# Swapping side chains on a nanobody against a DUF1353 protein

The target was a bacterial DUF1353 domain-containing protein.

Target sequence: MECIAYKSGYKYQMVMAYEVNIPIKPALDIFTDYINLTQGGLLTIKKGYAWDGPSGPTIDTPNFMRGSLVHDALYQLMRTEDEHFSKGQYRDAADRLLRSMCREDGMSWVRAWWVYHGLKIGGDAAADPSHKKATQHAPKGCEKVTT

Starting nanobody, numbered sequentially along the chain: QVQLVESGGGSVQAGGSLRLSCAASGNTSGIVGMGWFRQAPGKEREGVAALLRSGASPYYADSVKGRFTVSLDNAKNTVYLQMNSLKPEDTALYYCAAFARPGSYPYSPYAFSIYWGQGTQVTVSA

The two are predicted to dock like this:
């Protein structure tokens, strides 16, 4: 009987890679399983990347999706690559980028402004390395003890 | 959940003043900001004025700058809109809105909610 290990709770998954030039430029190229960010600011989010995105029908709109994808990827880098992409150095820039991308995609000024400041208050924890999603195991009896 | 109760709408002549109030109740600890939107007949809903619980400078639509003032009483969870020098084009249904994040950390930092009041009519006669 073989075991699987997985993470659950994601709402969305990329079916095609997305590349974008962003104004956030790390000191070193960062390459991970699903996210690359070059020193020049070329962000690549690879096919298969999963993220939660916006929640609820009143906020979960097309004008929030592209910005939230980019923002989630940058926050994941803050959680996993914190030695080279720390939340202290990059979080505000990522939050500002979310605001501008949402505005480009048609979000109202008030909503984009509230989203930006809402992340200033609540986003610190979301970018923290200690808040990676827990690994789950199946079937029953596959609860590995790797702590 | 957040409930919003509006008051202060009515009819006034051009050049007059009105003051709108909106009290938030329920689970208000997650409220990041409050504000006012309006919708005139045949037009899309537009933001009028908004502010943050943190106390950053309020944001105003260009059409109301210098005439409208938004304020927040954090102790009462009540947002106000003072509307001076009213014009017929200010005639609309005015909605209170509250923008909130969850009370506890989720995996998604985008779990925001917008709560709306029922709206209060403001009518400005020429």
């Amino acid at each position: 009987m073989e075991c699987i290990a997985y993470k659950s709770g994601y709402k969305y998954q990329m079916v095609m890679a997305y590349e974008v030039n962003i104004p956030i430029k790390p000191a070193l190229d960062i390459f991970t399983d699903y996210i690359n960010l070059t020193q020049g600011g070329l962000l690549t989010i690879k096919k298969g990347y999963a993220w939660d995105g916006p929640s609820g029908p009143t906020i979960d709109t097309p004008n929030f999706m592209r910005g939230s994808l980019v923002h989630d990827a940058l926050y994941q880098l803050m959680r996993t690559e914190d030695e080279h992409f720390s939340k202290g150095q990059y979080r505000d820039a990522a939050d500002r980028l979310l605001r501008s991308m949402c505005r480009e995609d048609g979000m109202s000024w008030v909503r984009a402004w509230w989203v930006y400041h809402g992340l200033k208050i609540g986003g610190d924890a979301a970018a923290d390395p200690s808040h990676k999603k827990a690994t789950q195991h199946a079937p029953k009896g596959c609860e590995k003890v790797t702590t | 959940q957040v409930q919003l109760v509006e008051s202060g709408g009515g009819s006034v002549q051009a050049g007059g003043s009105l003051r709108l109030s909106c009290a938030a109740s329920g689970n208000t600890s997650g409220i990041v900001g409050m504000g006012w939107f309006r919708q005139a007949p045949g037009k899309e809903r537009e933001g009028v004025a908004a502010l943050l619980r943190s106390g950053a400078s309020p944001y105003y639509a260009d059409s109301v700058k210098g005439r409208f003032t938004v304020s927040l009483d954090n102790a009462k969870n009540t947002v106000y809109l003072q509307m001076n020098s009213l014009k017929p084009e200010d005639t609309a249904l005015y909605y209170c809105a509250a923008f909130a994040r969850p009370g506890s950390y989720p995996y998604s930092p985008y779990a925001f909610s917008i709560y709306w009041g029922q709206g209060t009519q403001v009518t400005v006669s020429a």

All structures and binding effects described here were computed, and none were measured.

## 1. Y107V + F112L

With Y107V + F112L in the binder's CDR3 loop, the design was inferior by the score to the starting nanobody, which remained the reference. Binder Y107 had no consistent contact, whereas F112 rested against target I59, G118 and L119. Losing the F112 ring may have cost packing, but the variant could not be placed reliably, so the cause stayed open.

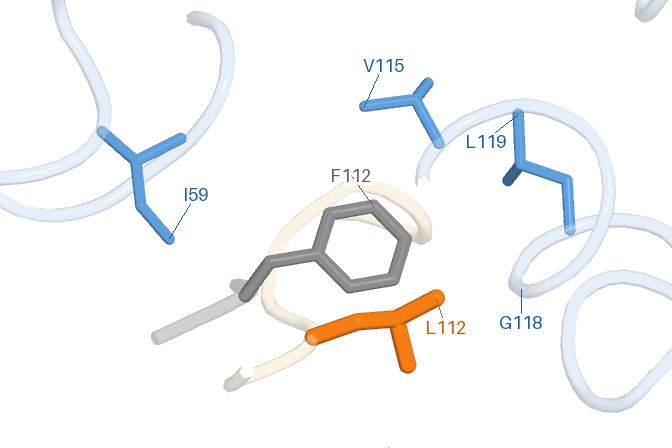
F112L near target I59, V115, G118 and L119, with the old side chain gray, the new one orange and target residues blue. In every panel, a dashed line is a polar contact in that particular model; the discussion ignores those that don't recur across predictions.

## 2. Y110N + F112Y

The CDR3 swaps Y110N + F112Y were predicted to weaken binding greatly. In the reference, binder Y110 nestled among target G53, P54, F64, S68, H71 and D72, hydrogen bonding to H71 and the backbone of D72. Asparagine is probably too short to do both jobs. However, the variant's pose was uncertain, and the added hydroxyl at 112 could also have mattered.

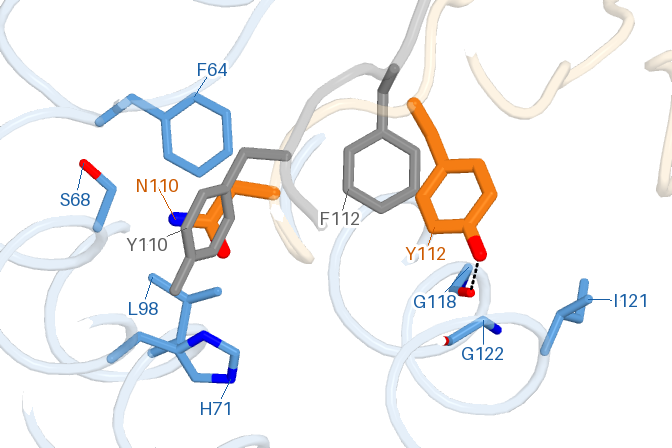
Y110N + F112Y with target F64, S68, H71, L98, G118, I121 and G122.

## 3. R101Y + Y110L

R101Y + Y110L, also in CDR3, was inferior by the score. Binder Y101 met target G122, as the arginine had. Binder L110 kept target P54, F64 and S68, reached L119 and made a backbone hydrogen bond with S55. Lacking a hydroxyl, it lost the bonds to H71 and D72, a plausible reason for the decline. Binder L52 also lost its contact with target W113.

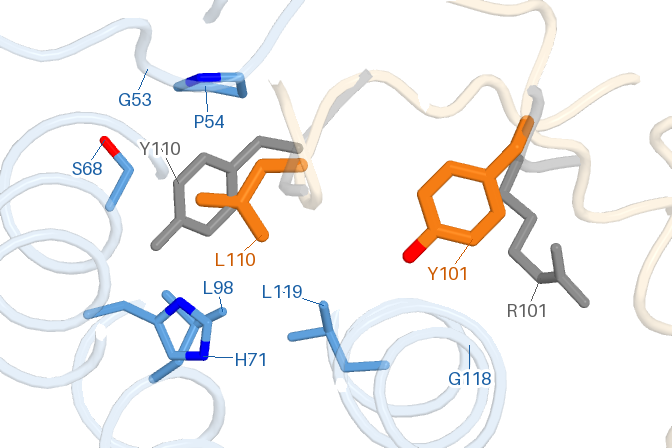
R101Y + Y110L with target G53, P54, S68, H71, L98, G118 and L119.

## 4. R101Y + P109F

Pairing R101Y + P109F in CDR3 was predicted to weaken binding sharply. Binder P109 had sat against target L119 and A126, and R101 against G122. Replacing proline with phenylalanine both frees the backbone and adds bulk, which may have unsettled the neighboring Y110. No dependable pose emerged to check that idea.

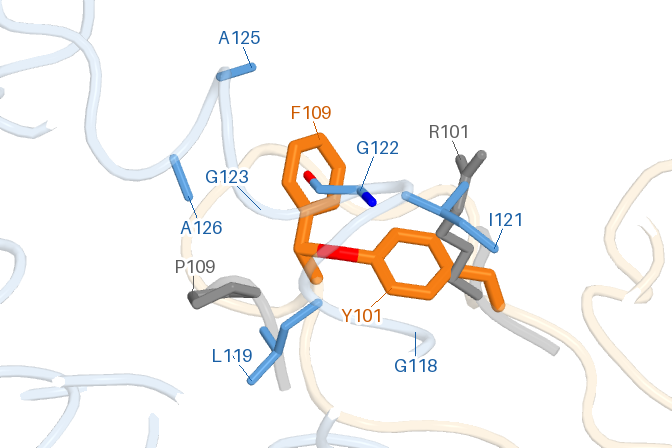
R101Y + P109F with target L119, G122, A125 and A126.

## 5. Y59I + F99Y

Y59I + F99Y, in CDR2 and CDR3 respectively, was far superior by the score and became the reference. Both positions kept their partners: binder I59 lay against target W109 and W113, and binder Y99 against target W114 and V115. Elsewhere, binder V32 gained contact with target I121, and binder A50 with target V110. The nanobody may have settled more snugly along this hydrophobic helix, though neither swap could be credited alone.

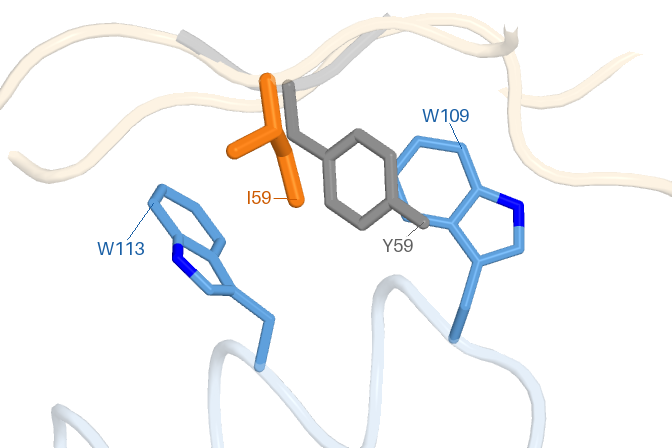
Y59I beside target W109 and W113.

## 6. G33Y + P109V

G33Y + P109V, spanning CDR1 and CDR3, was far inferior to the new reference by the score. Binder G33 had only grazed target W114, while P109 contacted target L119 and A126. The variant's placement was unreliable, but a tyrosine might have crowded the tryptophan, and valine might have failed to hold the loop as proline did.

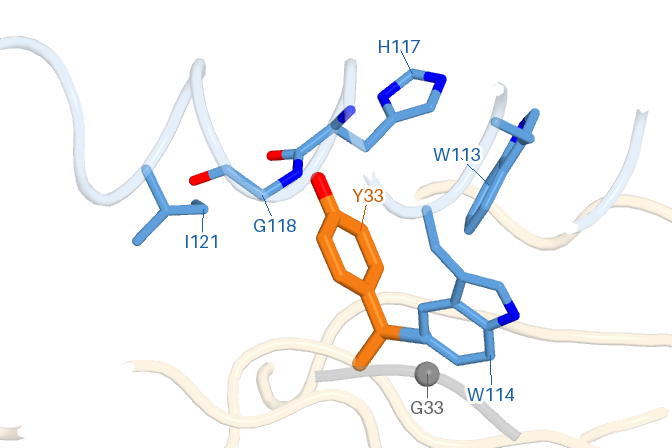
G33Y with target W113, W114, H117, G118 and I121.

## 7. G33M + G35A

The CDR1 swaps G33M + G35A were predicted to weaken binding substantially. Both binder glycines had been in faint contact with target W114. Glycine has no side chain, so their value may have lain in the room they left for that large ring. Without a trustworthy pose for the variant, this remained an inference.

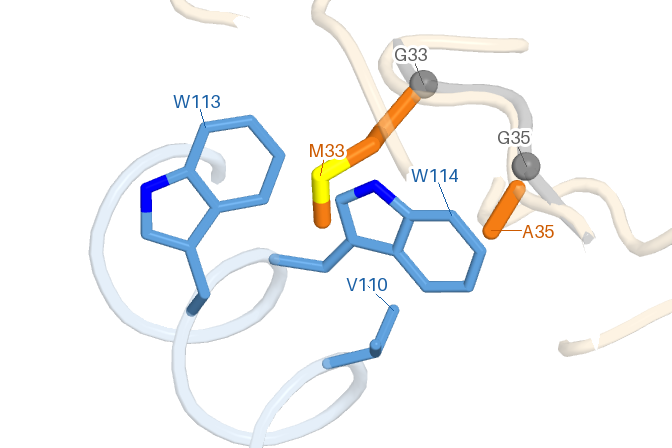
G33M + G35A laid onto the reference pose, with target V110, W113 and W114.

## 8. G33A + S113F

G33A + S113F, in CDR1 and CDR3, came out far inferior by the score. Binder A33 pressed against target W114, and binder F113 lay on target G56 and P57, where serine had only brushed G56 and T58. Meanwhile, binder A50 lost target V110, and the backbone of binder L51 lost its hydrogen bond to target W114. Even a methyl group may have disturbed the tryptophan's seat, although the new phenylalanine could have shared the blame.

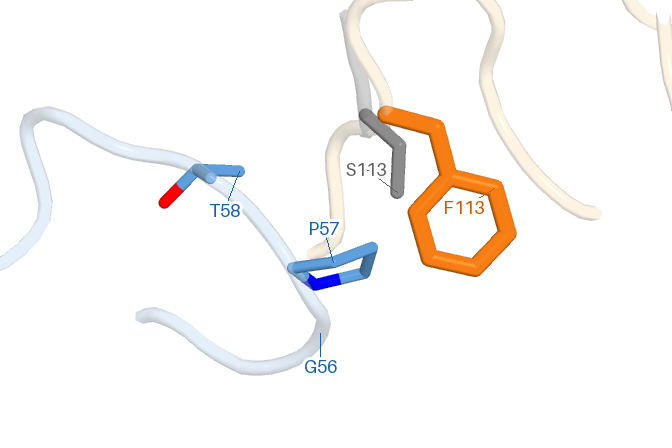
S113F beside target G56, P57 and T58.

## 9. Y99R + Y110D

For Y99R + Y110D in CDR3, binding was predicted to weaken greatly. Binder Y99 had covered target W114 and V115, and Y110 had filled its pocket, which in this reference also included target L98. No reliable pose was found. Burying charges on such largely nonpolar surfaces means stripping away their water, a likely penalty at both positions.

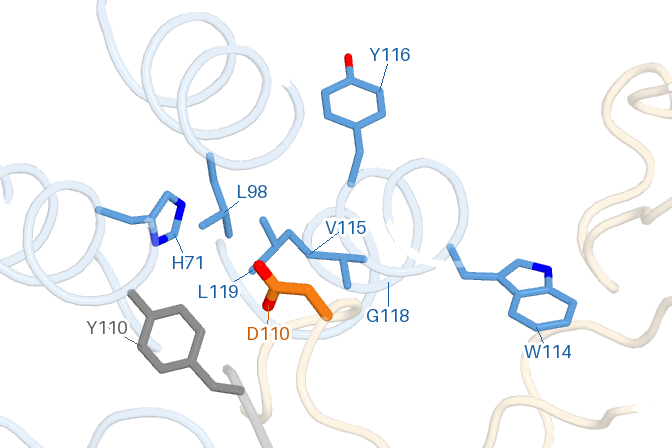
Y110D laid onto the reference pose, with target H71, L98, V115 and L119.

## 10. Y99P + Y110I

Y99P + Y110I, at the same CDR3 positions, was inferior by the score. Binder P99 kept target W114 but lost V115. Binder I110 found nonpolar partners in target P54, F64, L98, V115 and L119, yet made none of the tyrosine's hydrogen bonds. As in variant 3, hydrophobic packing seemed to replace only part of what Y110 supplied.

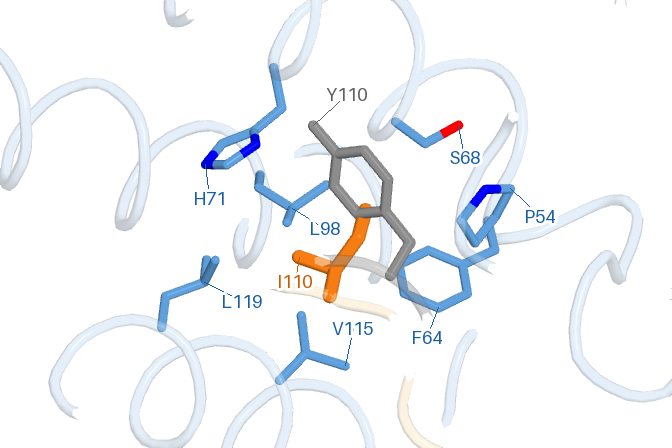
Y110I among target P54, F64, S68, H71, L98, V115 and L119.

## 11. L52F + Y99P

L52F + Y99P, in CDR2 and CDR3, was predicted to weaken binding severely. Binder L52 had rested on target W113 and H117. Phenylalanine may have fitted poorly there, while proline removed the aromatic ring beside target W114 and constrained the loop. The variant's pose was too uncertain to distinguish these explanations.

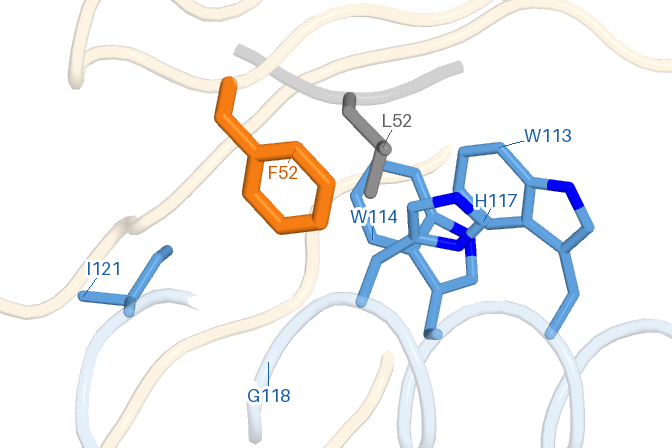
L52F with target W113, W114, H117, G118 and I121.

## 12. L52H + Y115V

L52H + Y115V, in CDR2 and CDR3, was about level by the score and was not carried forward. Binder H52 kept target W113 and H117, added W114 and I121, and hydrogen bonded to the G118 backbone. Binder position 115 had no lasting contact before or after. Binder S54 and A56 also reached the helix, but A50 lost target V110 and F112 lost target G118, so gains and losses may have cancelled.

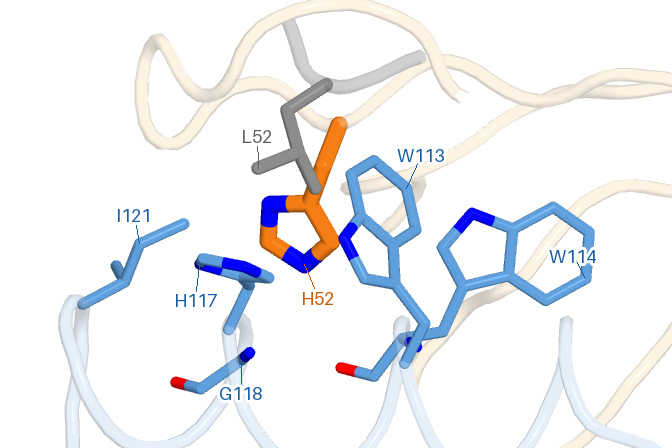
L52H with target W113, W114, H117, G118 and I121.

## 13. P106L + F112Y

The CDR3 swaps P106L + F112Y left predicted binding about the same, and the reference stood. Binder L106 brushed target G122, where proline had no regular partner. Binder Y112 traded packing on target G118 for light touches on S55, G118 and G122, while binder Y115 gained target P57. Tolerance of F112Y here suggested that Y110N was the larger problem in variant 2, although the backgrounds differed.

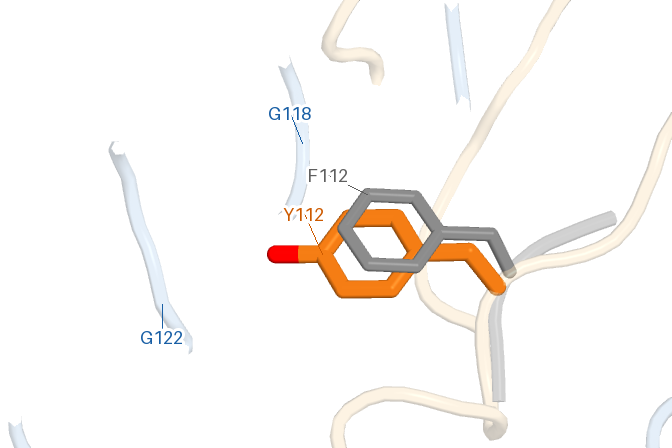
F112Y beside target G118 and G122.

## 14. Y99E + Y110D

With Y99E + Y110D in CDR3, the design was far inferior by the score. Two acids replaced the binder rings that had covered target W114 and V115 and filled the pocket around target H71, and no credible pose resulted. Alongside Y110D, either charge at 99 fared badly, consistent with a cost for burying charge, though the shared aspartate alone might have explained both results.

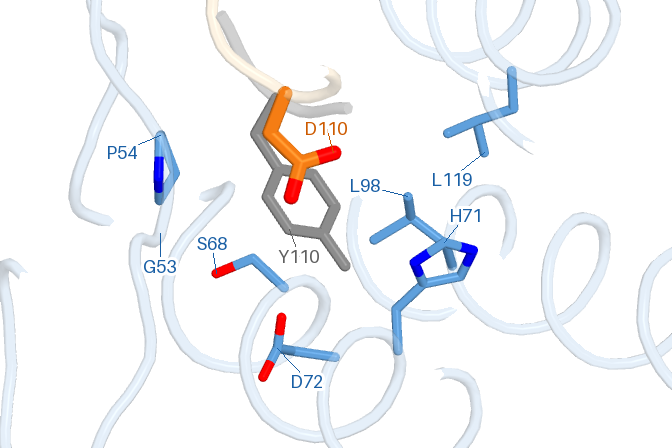
Y110D laid onto the reference pose, with target G53, P54, S68, H71 and D72.

## 15. V32F + I114L

V32F + I114L, in CDR1 and CDR3, was predicted to strengthen binding and became the reference. Binder V32 had reached only target I121, whereas F32 spanned W114, G118 and I121. A helix glycine leaves a flat patch that plausibly suited the ring. Binder L114 only skimmed target T58, R111 and W114, where isoleucine had leaned on R111.

Elsewhere, binder Y99 picked up target R111, F112 gained target F64 and V115, and P109 lost target L119. Either swap could have contributed to this repacking.

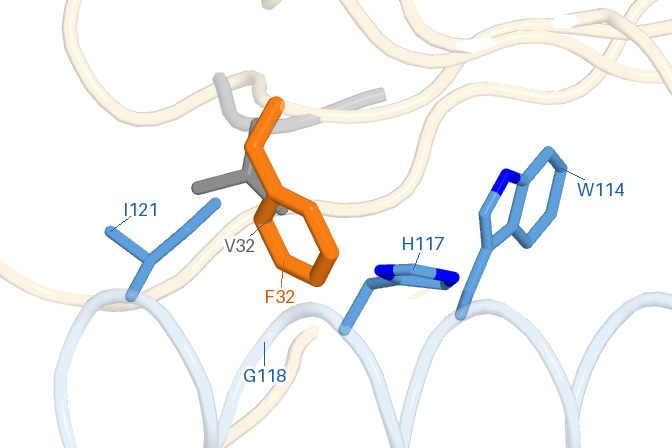
V32F with target W114, H117, G118 and I121.

## The resulting design

The best design was variant 15, carrying V32F + Y59I + F99Y + I114L. It was far superior to the start by the score, and its interface was predicted with confidence.

Final sequence: QVQLVESGGGSVQAGGSLRLSCAASGNTSGIFGMGWFRQAPGKEREGVAALLRSGASPIYADSVKGRFTVSLDNAKNTVYLQMNSLKPEDTALYYCAAYARPGSYPYSPYAFSLYWGQGTQVTVSA

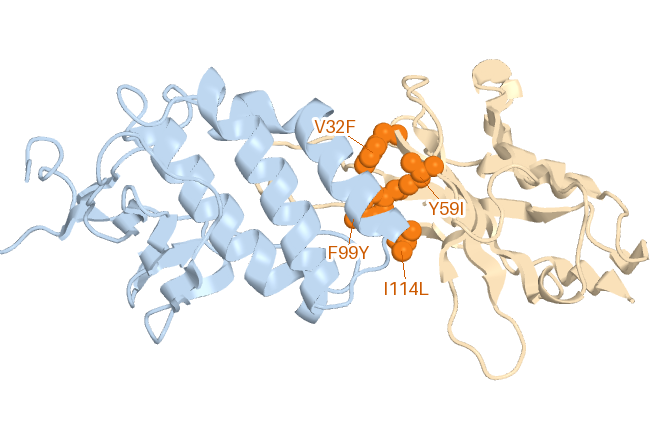
The final complex, with the target pale blue, the binder pale orange and side chains that differ from the start as orange spheres.

## What this target wants

The predictions favored a hydrophobic cradle around the target helix bearing W109, W113 and W114. Binder F32, F37, A50, A97 and Y99 surrounded W114 with rings and small side chains, while the L51 backbone hydrogen bonded to it. Aliphatic L52 and I59 on the binder covered target W113. Both improvements came as pairs, so individual contributions remained unresolved.

They also favored tyrosine at binder 110, combining packing near target P54, F64 and L98 with hydrogen bonds to H71 and the D72 backbone. Nearby, the best design kept binder S108 bonded to the target G53 backbone, proline at 109 and an aromatic ring at 112.

Judging from paired swaps, the predictions argued against adding side chains at binder G33 and G35, replacing P109 or Y110, and putting a charge or proline at 99. They favored keeping the tyrosine in its pocket and leaving room for target W114.